# Changing a nanobody against a Bacillales mobile element protein

The surface this nanobody covers on its target, a mobile element protein from Bacillales, is built around beta strands, with helices and loops alongside. It combines hydrophobic side chains, accessible backbone groups, and a cluster of glutamates and arginines.

The target sequence, possibly one domain of the protein: MKWEDVCQAFPEQWVLIEAVQAHTNEKSERILDEIAPLKKFSNSPDAMKAYQEIHREDPRRELYVLHTNRKEPNIIEKKWVGVRR

The starting nanobody: QVQLVETGGGLVQPGGSLRLSCAASGFTFKRYTMGWARQVPGKGLEWVSYISLFDLTLYQSSVKGRFTISRDNAKSTVYLQMNSLKPEDTAVYYCARPAYSRGDDKDTRPYGYWGQGTQVTVSS

Computed backbone of the complex, before any changes:
């Protein structure tokens, strides 16, 4: 699904989603090409708890907690800035 | 190795029912979204239904209300109950597990892991 499809399916909800396919563009924006919605929630604390459970078991899974009132995910790929002495 | 084996296909009359099963192995089944896709003759591959690890279900509009996806985590099995079958449902049905965008293996299969498929034919 695309993010637009997720928003139509689960209006006004917090959602836990998994990126099935994604890429990072030249502006460091993370573009979600295919999304699997995992669970819907009425509040963000419950969504974050579900996120943390999966993340603990496999940190490589690309998961997001987002509200479907958001038109775009607006995910920025954060890079290490290094450690200064 | 991820393995997915579909069973339950066959020939059925319009209005009939079939139940597809998919036995999964080689991964921790309960932690993954599972789904069904089909290849209709003369069309590309299309998704049919999926069920998340939290039992959130989604259906293609053409099958909603007729098909029911379910899973049994103890048996590592996903099911598709197909009721009120129509000739347009004729296809090869595939069980699927989506790949991770970042962290799954380097499998070259687009859109994840697939079984060999099971033929469903709805005809008089």
């Amino acid at each position: 699904m695309k993010w637009e499809d997720v928003c139509q399916a689960f209006p006004e909800q917090w959602v836990l989603i998994e990126a099935v396919q994604a890429h990072t563009n030249e502006k460091s924006e993370r573009i979600l090409d295919e999304i699997a919605p995992l669970k819907k929630f009425s509040n963000s604390p419950d969504a974050m708890k579900a996120y943390q459970e999966i993340h603990r078991e496999d940190p490589r899974r690309e998961l997001y907690v987002l509200h479907t009132n958001r038109k775009e995910p607006n995910i920025i790929e954060k890079k290490w800035v290094g450690v200064r002495r | 190795q991820v393995q997915l084996v579909e069973t339950g296909g066959g020939l059925v009359q319009p209005g009939g029912s079939l139940r597809l099963s998919c036995a999964a192995s080689g991964f921790t089944f309960k932690r993954y979204t599972m789904g069904w896709a089909r290849q209709v003759p003369g069309k590309g591959l299309e998704w049919v239904s999926y069920i998340s690890l939290f039992d959130l279900t989604l259906y293609q509009s053409s099958v909603k209300g007729r098909f029911t996806i379910s899973r049994d985590n103890a048996k590592s099995t996903v099911y598709l109950q197909m009721n009120s079958l129509k000739p347009e449902d004729t296809a090869v049905y595939y069980c699927a597990r989506p790949a991770y965008s970042r962290g799954d293996d380097k499998d070259t299969r687009p859109y994840g892991y697939w079984g060999q498929g099971t033929q469903v034919t709805v005809s008089s």

Residues are numbered sequentially along each chain, not by an antibody scheme. Of the binder's three variable loops, CDR1 initially meets target E57 and R61, CDR2 lies over target F10, P37, L38 and I54, and CDR3 pairs with the target strand at A19 and V20. All structures and outcomes here are computed, not measured, with a model's rating of the interface standing in for binding. Each mutant is made from, and compared with, the working design, meaning the best so far.

1. R31T with L56M is predicted to diminish binding. In CDR1, threonine keeps the backbone hydrogen bond to target R61 but loses arginine's packing and salt bridge with E57. In CDR2, methionine retains leucine's contacts with target F10, P37 and L38 and adds K39. Either change could be responsible, and the starting sequence remains the working design.

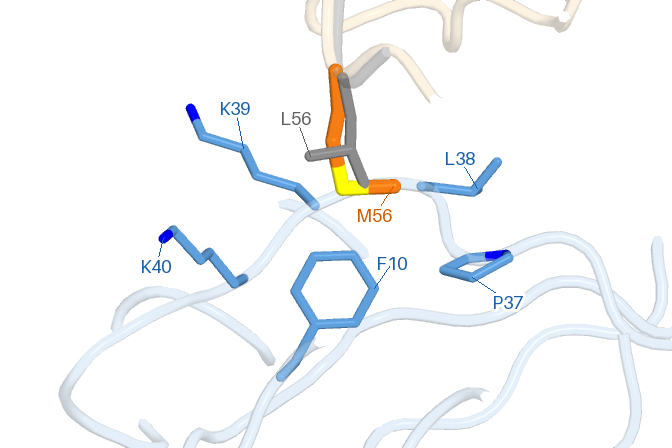
L56M, with the old side chain in gray, the new one in orange, and target F10, P37, L38, K39 and K40 in blue. These views use one predicted model apiece and draw its polar contacts as dashes; the text counts only contacts that most of the models share.

2. The Y100D, G103W mutant is a poorer predicted binder. In CDR3, Y100 rests against target E18 and R61 and hydrogen bonds to the latter. Aspartate gives this up and puts a negative charge beside E18, plausibly causing repulsion. Tryptophan adds packing on target R60, but binder R31 and Y50 lose their packing on target E57 and P37, respectively. Neither change is kept.

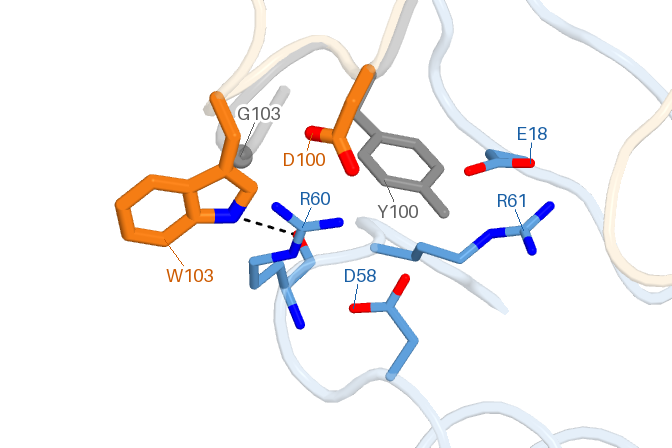
Y100D and G103W beside target E18, D58, R60 and R61.

3. Combining R31L and F54I is predicted to be very harmful. The mutant cannot be placed reliably on the target, so only the old contacts are known: binder R31 pairs with target E57, and F54 in CDR2 lies against target L38, K39 and I54. A smaller, branched isoleucine may cover that patch less well than an aromatic ring, though its effect is not isolated.

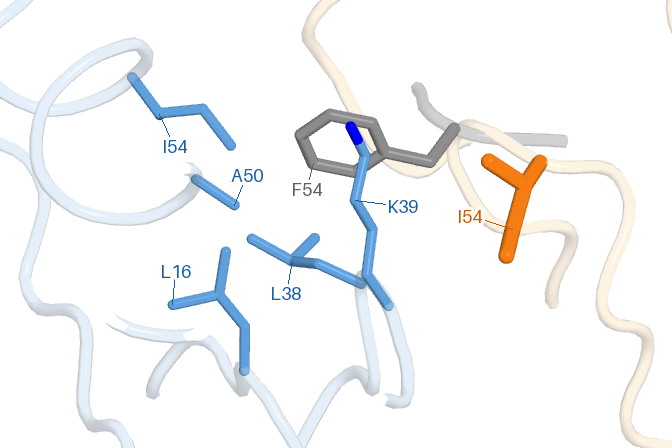
F54I among target L16, L38, K39, A50 and I54.

4. A99G together with Y100Q is predicted to boost binding, and both enter the working design. CDR3 position 99 only grazes the target before and after. Glutamine trades tyrosine's packing and hydrogen bond for light contact around target E18 and R61, and binder Y50 leaves target P37. These losses do not explain the gain, although glycine might let the loop settle more comfortably.

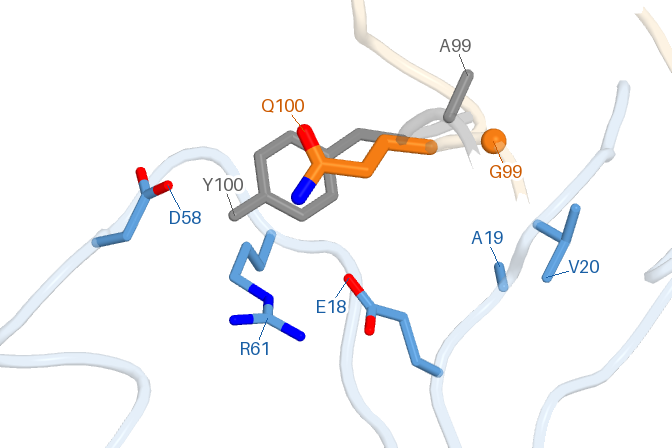
A99G and Y100Q with target E18, A19, V20, D58 and R61.

5. The mutant carrying R31K and R109S is superior by the score and becomes the working design. Lysine keeps the backbone hydrogen bond to target R61 without the salt bridge to E57, so that bridge appears dispensable. CDR3 position 109 has no lasting target contact in either form. Elsewhere, binder Y50 gains a hydrogen bond to the backbone of target M1. Neither change can be credited alone.

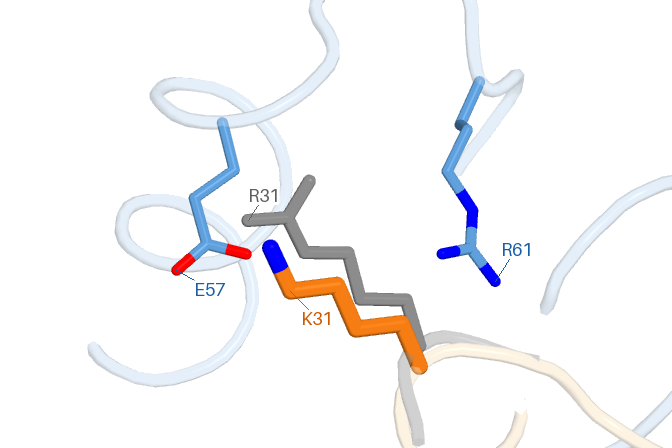
R31K near target E57 and R61.

6. Y50F plus Y59L is predicted to be harmless, but brings no gain and is not kept. Without its hydroxyl, CDR2 residue 50 loses hydrogen bonds to target E34 and the M1 backbone. Its ring still meets target M1 and A36 and now reaches V20, suggesting that packing may suffice here. Binder residue 59 merely brushes target M1 either way.

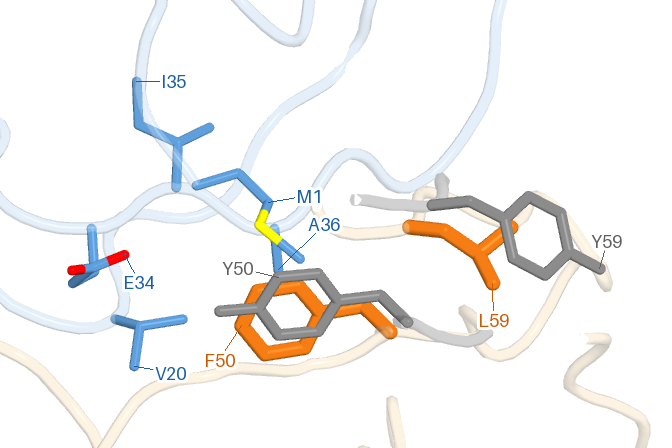
Y50F and Y59L with target M1, V20, E34, I35 and A36.

7. S52L and Q100L make a poorer predicted binder. In CDR2, serine hydrogen bonds to the backbone of target L38. Leucine cannot, though it touches target F10, P37 and L38, while L100 meets target R60. The binder shifts, gaining contacts through CDR1 but pulling F54 off target L38 and I54, and L56 off P37. Extra bulk at 52 may be displacing its neighbors.

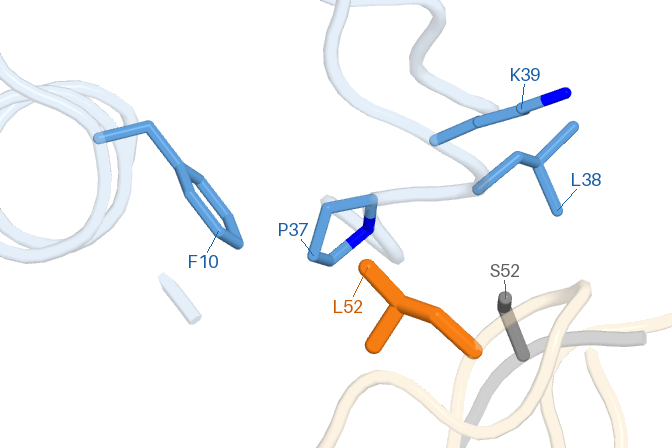
S52L against target F10, P37, L38 and K39.

8. Pairing Y59A with R102N is predicted to be harmful. Binder position 59 remains at the fringe of target M1. In CDR3, R102 forms salt bridges with target E62 and E77 despite the nearby positive charge of target R30, whereas the short, neutral asparagine hardly reaches E62. Binder K31, Y50 and S101 also each lose a hydrogen bond. The missing charge pairs are a likely, though unisolated, cause.

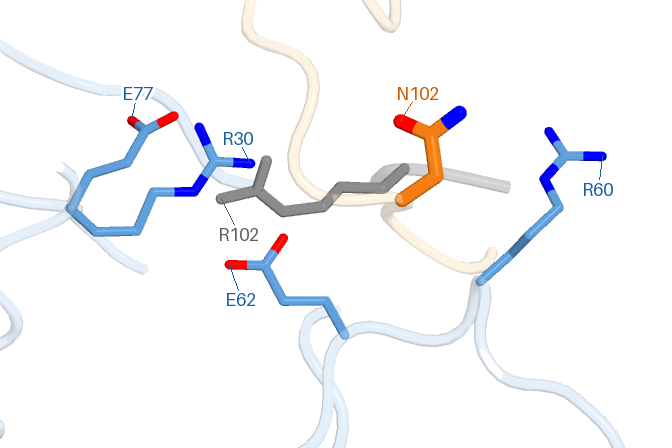
R102N amid target R30, R60, E62 and E77.

9. L58I with G99Q leaves predicted binding about the same. In CDR2, isoleucine keeps target M1 and P37 and extends to the helix at D5, V6 and A9. Glutamine packs against target V20 and hydrogen bonds to its backbone. Hydrogen bonds lost at binder K31, Y50 and S101 may offset these additions, and the working design stands.

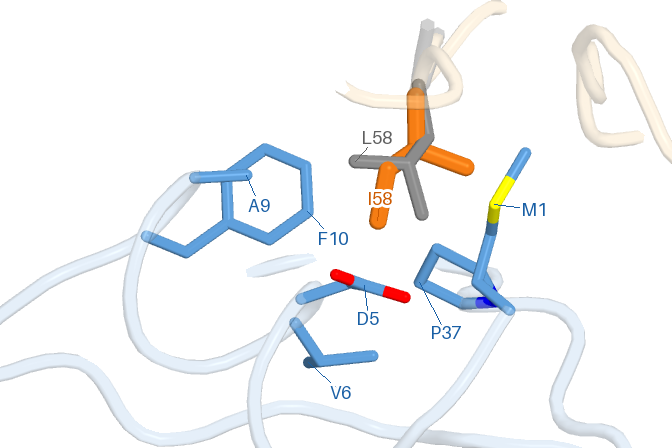
L58I with target M1, D5, V6, A9, F10 and P37.

10. K106R and Y111R are predicted to be helpful together, and both are carried forward. Neither CDR3 position holds a steady target contact just before or after the change. However, binder D107 gains a salt bridge with target R60, and binder Y50 now packs against target E34. The benefit may therefore be indirect, arising from how the loop sits.

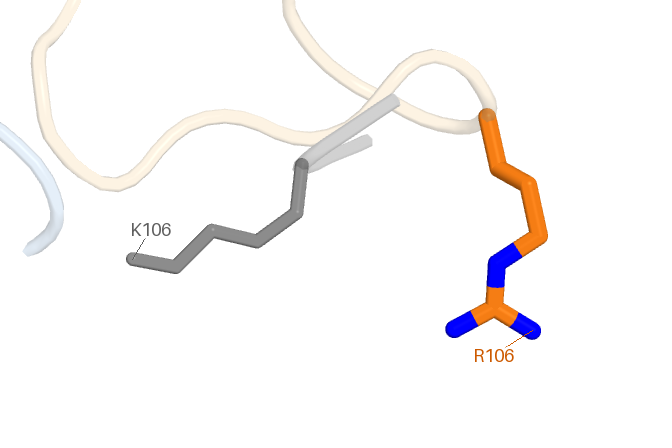
K106R, with the old binder laid onto the new pose and no target residue close enough to draw.

11. The F54T, L58Y mutant is far inferior by the score. In the working design, F54 covers target L38, K39 and I54, and L58 sits against target M1 and P37. Threonine offers much less hydrophobic surface, and tyrosine may be too large for its site. With no dependable model of the mutant complex, both ideas remain conjecture.

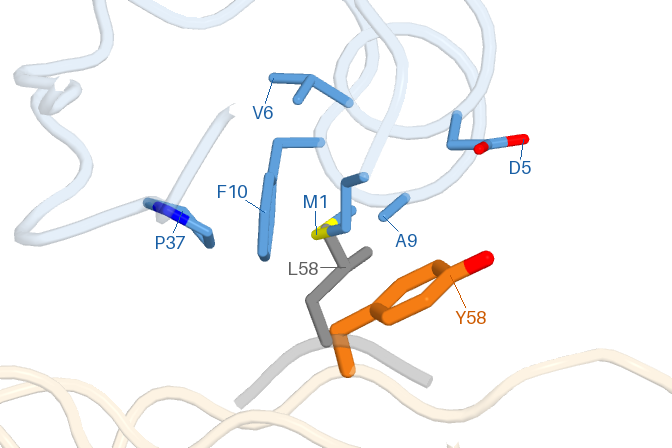
L58Y beside target M1, D5, V6, A9, F10 and P37.

12. P98V with P110I is predicted to diminish binding sharply. In CDR3, valine still meets target V20, while residue 110 loses its faint contact there. Farther away, framework residue W47 leaves target E34, and binder Y50 loses its packing on target M1 and its hydrogen bond to E34. Proline restricts the backbone, so replacing either one could disturb how the binder is seated.

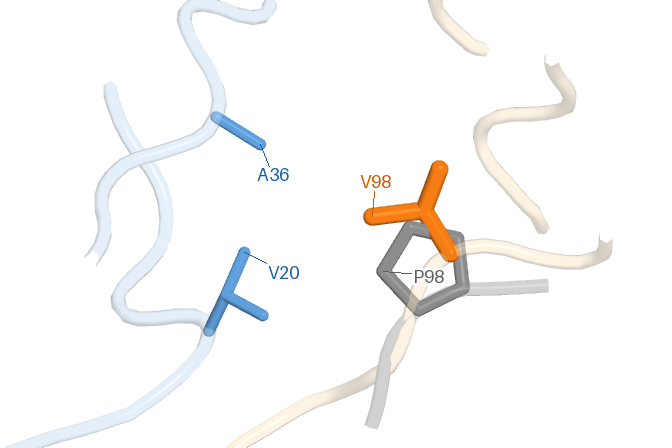
P98V near target V20 and A36.

13. R106S with P110I is predicted to be harmless, and the working design stays as it is. Neither new side chain engages the target steadily, though binder Q100 gains a hydrogen bond to target D58. Because P110I is tolerated here, P98V becomes the likelier cause of the previous mutant's large drop.

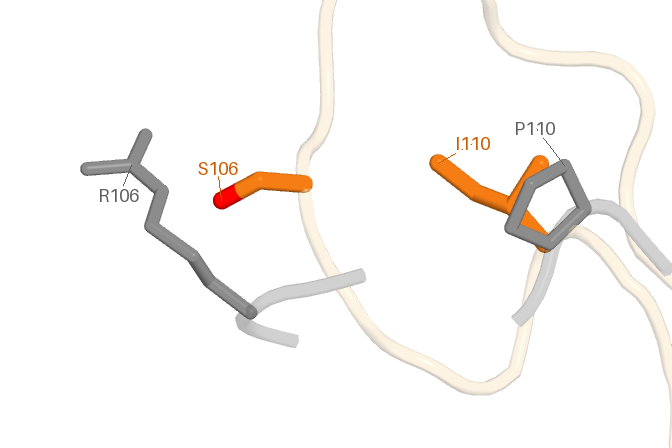
P110I and R106S, with no target residue near enough to show.

14. S52F plus L56M gives a much poorer predicted binder, with no trustworthy placement on the target. Beforehand, S52 bonds to the backbone of target L38, and L56 spans target F10 and P37 through K40. Phenylalanine cannot make serine's side-chain hydrogen bond and needs far more room. Crowding would fit the S52L mutant too, but L56M may also contribute.

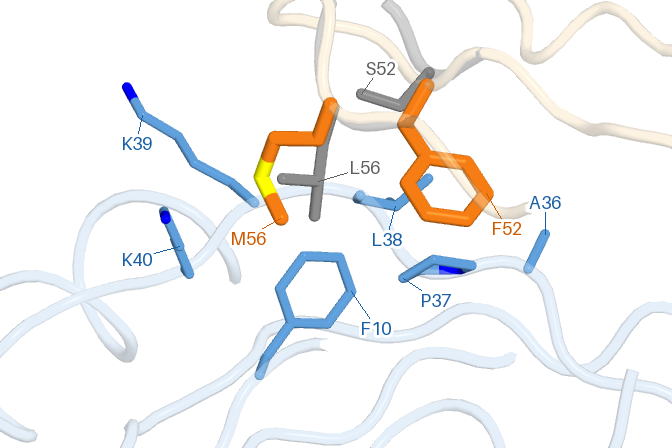
S52F and L56M laid onto the earlier design's pose, with target F10 and A36 through K40.

15. Together, L56G and S101T are predicted to be severely harmful. Glycine removes the side chain covering target F10 and the adjacent strand. In CDR3, S101 pairs backbone to backbone with target A19 and V20 and hydrogen bonds to E62, a close fit that might not admit threonine's extra methyl group. The mutant's position is too uncertain to check either explanation.

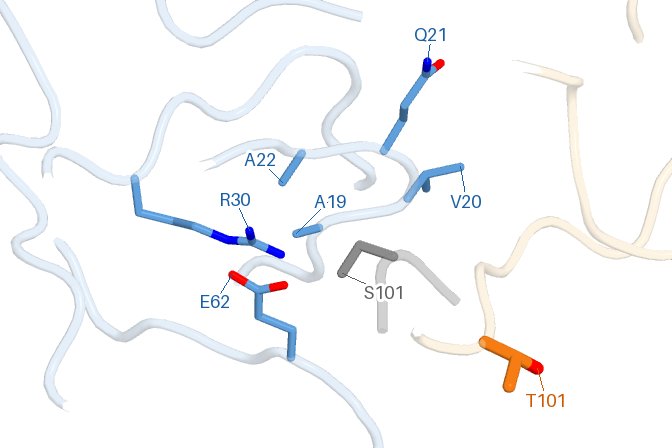
S101T laid onto the earlier design's pose, with target A19 through A22, R30 and E62.

16. The Y50R, P98W mutant is a far poorer predicted binder. Arginine exchanges tyrosine's contacts with target M1, E34 and A36 for a hydrogen bond to the I35 backbone. Tryptophan still touches target V20, but binder W47 loses target E34 and binder D107 loses its bridge to R60. As with P98V, touching V20 may not replace proline's shaping role, although Y50R could share the blame.

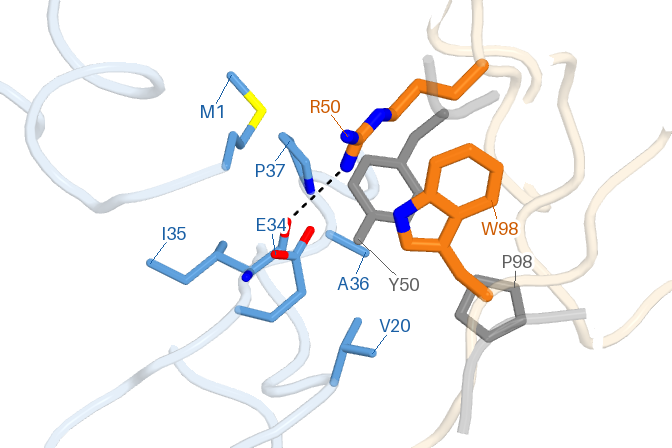
Y50R and P98W with target M1, V20 and E34 through P37.

17. T57D with D107P is inferior by the score. CDR2 residue 57 only skims target F10 in either form. Proline at 107 removes the salt bridge to target R60, and binder R102 also loses its bridges to target E62 and E77, while binder K31 gains one to E57. The pattern suggests a disturbance of CDR3 that spreads beyond the changed residue.

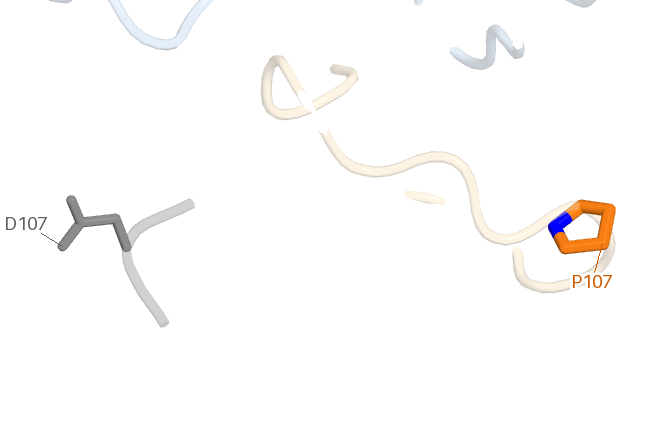
D107P, with the old binder laid onto the new pose and no target residue within drawing range.

18. L58A and G112A are jointly predicted to diminish binding. Alanine at 58 touches target M1 and F10 but no longer P37, and CDR3 residue 112 makes no steady contact either way. Binder Y50 loses its packing on target E34, and D107 its bridge to target R60. A shorter side chain at 58 may support the interface less well, or losing glycine may strain the loop.

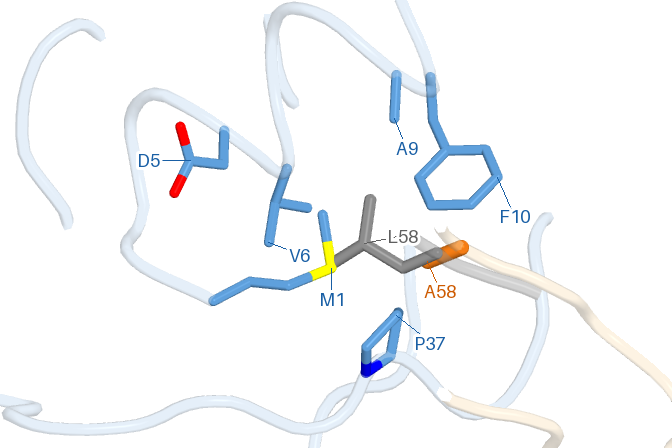
L58A with target M1, D5, V6, A9, F10 and P37.

The best design overall is mutant 10, a far better predicted binder than the start. It carries R31K, A99G, Y100Q, K106R, R109S and Y111R.

Its sequence: QVQLVETGGGLVQPGGSLRLSCAASGFTFKKYTMGWARQVPGKGLEWVSYISLFDLTLYQSSVKGRFTISRDNAKSTVYLQMNSLKPEDTAVYYCARPGQSRGDDRDTSPRGYWGQGTQVTVSS

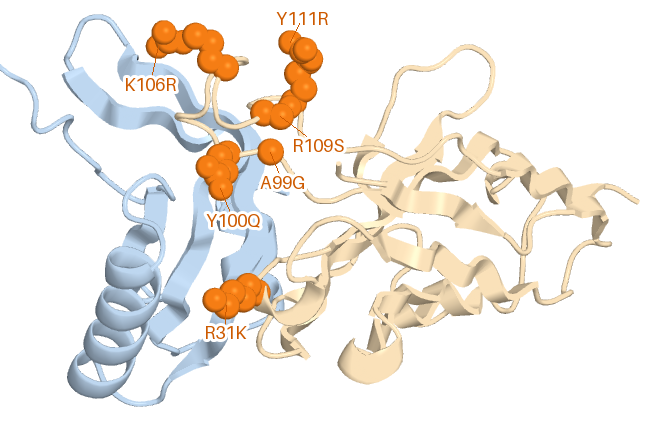
The whole final complex, with the target pale blue, the binder pale orange, and side chains that differ from the start as orange spheres.

Against this target, the predictions favor a largely hydrophobic CDR2: an aromatic F54 over target L38, K39 and I54, L56 across target F10 and P37 through K40, and leucine or isoleucine at 58 against target M1 and P37. Among them, a small, polar S52 bonds to the target backbone. An aromatic ring at binder position 50 covers target M1 and A36, with its hydroxyl apparently optional, and framework W47 rests on target E34.

In CDR3, they favor proline at 98 against target V20, serine at 101 along the target strand, and complementary charges, with R102 facing target E62 and E77 and D107 facing target R60. CDR1 contributes a backbone hydrogen bond from K31 to target R61. The predicted gains come from changes around this core that leave its side chains in place.

Since every mutant carries paired changes, single-position lessons remain inferences. The predictions argue against bulk at binder position 52, smaller side chains at 54, 56 or 58, a negative charge near target E18, replacing P98, and stripping CDR3 of its salt bridges.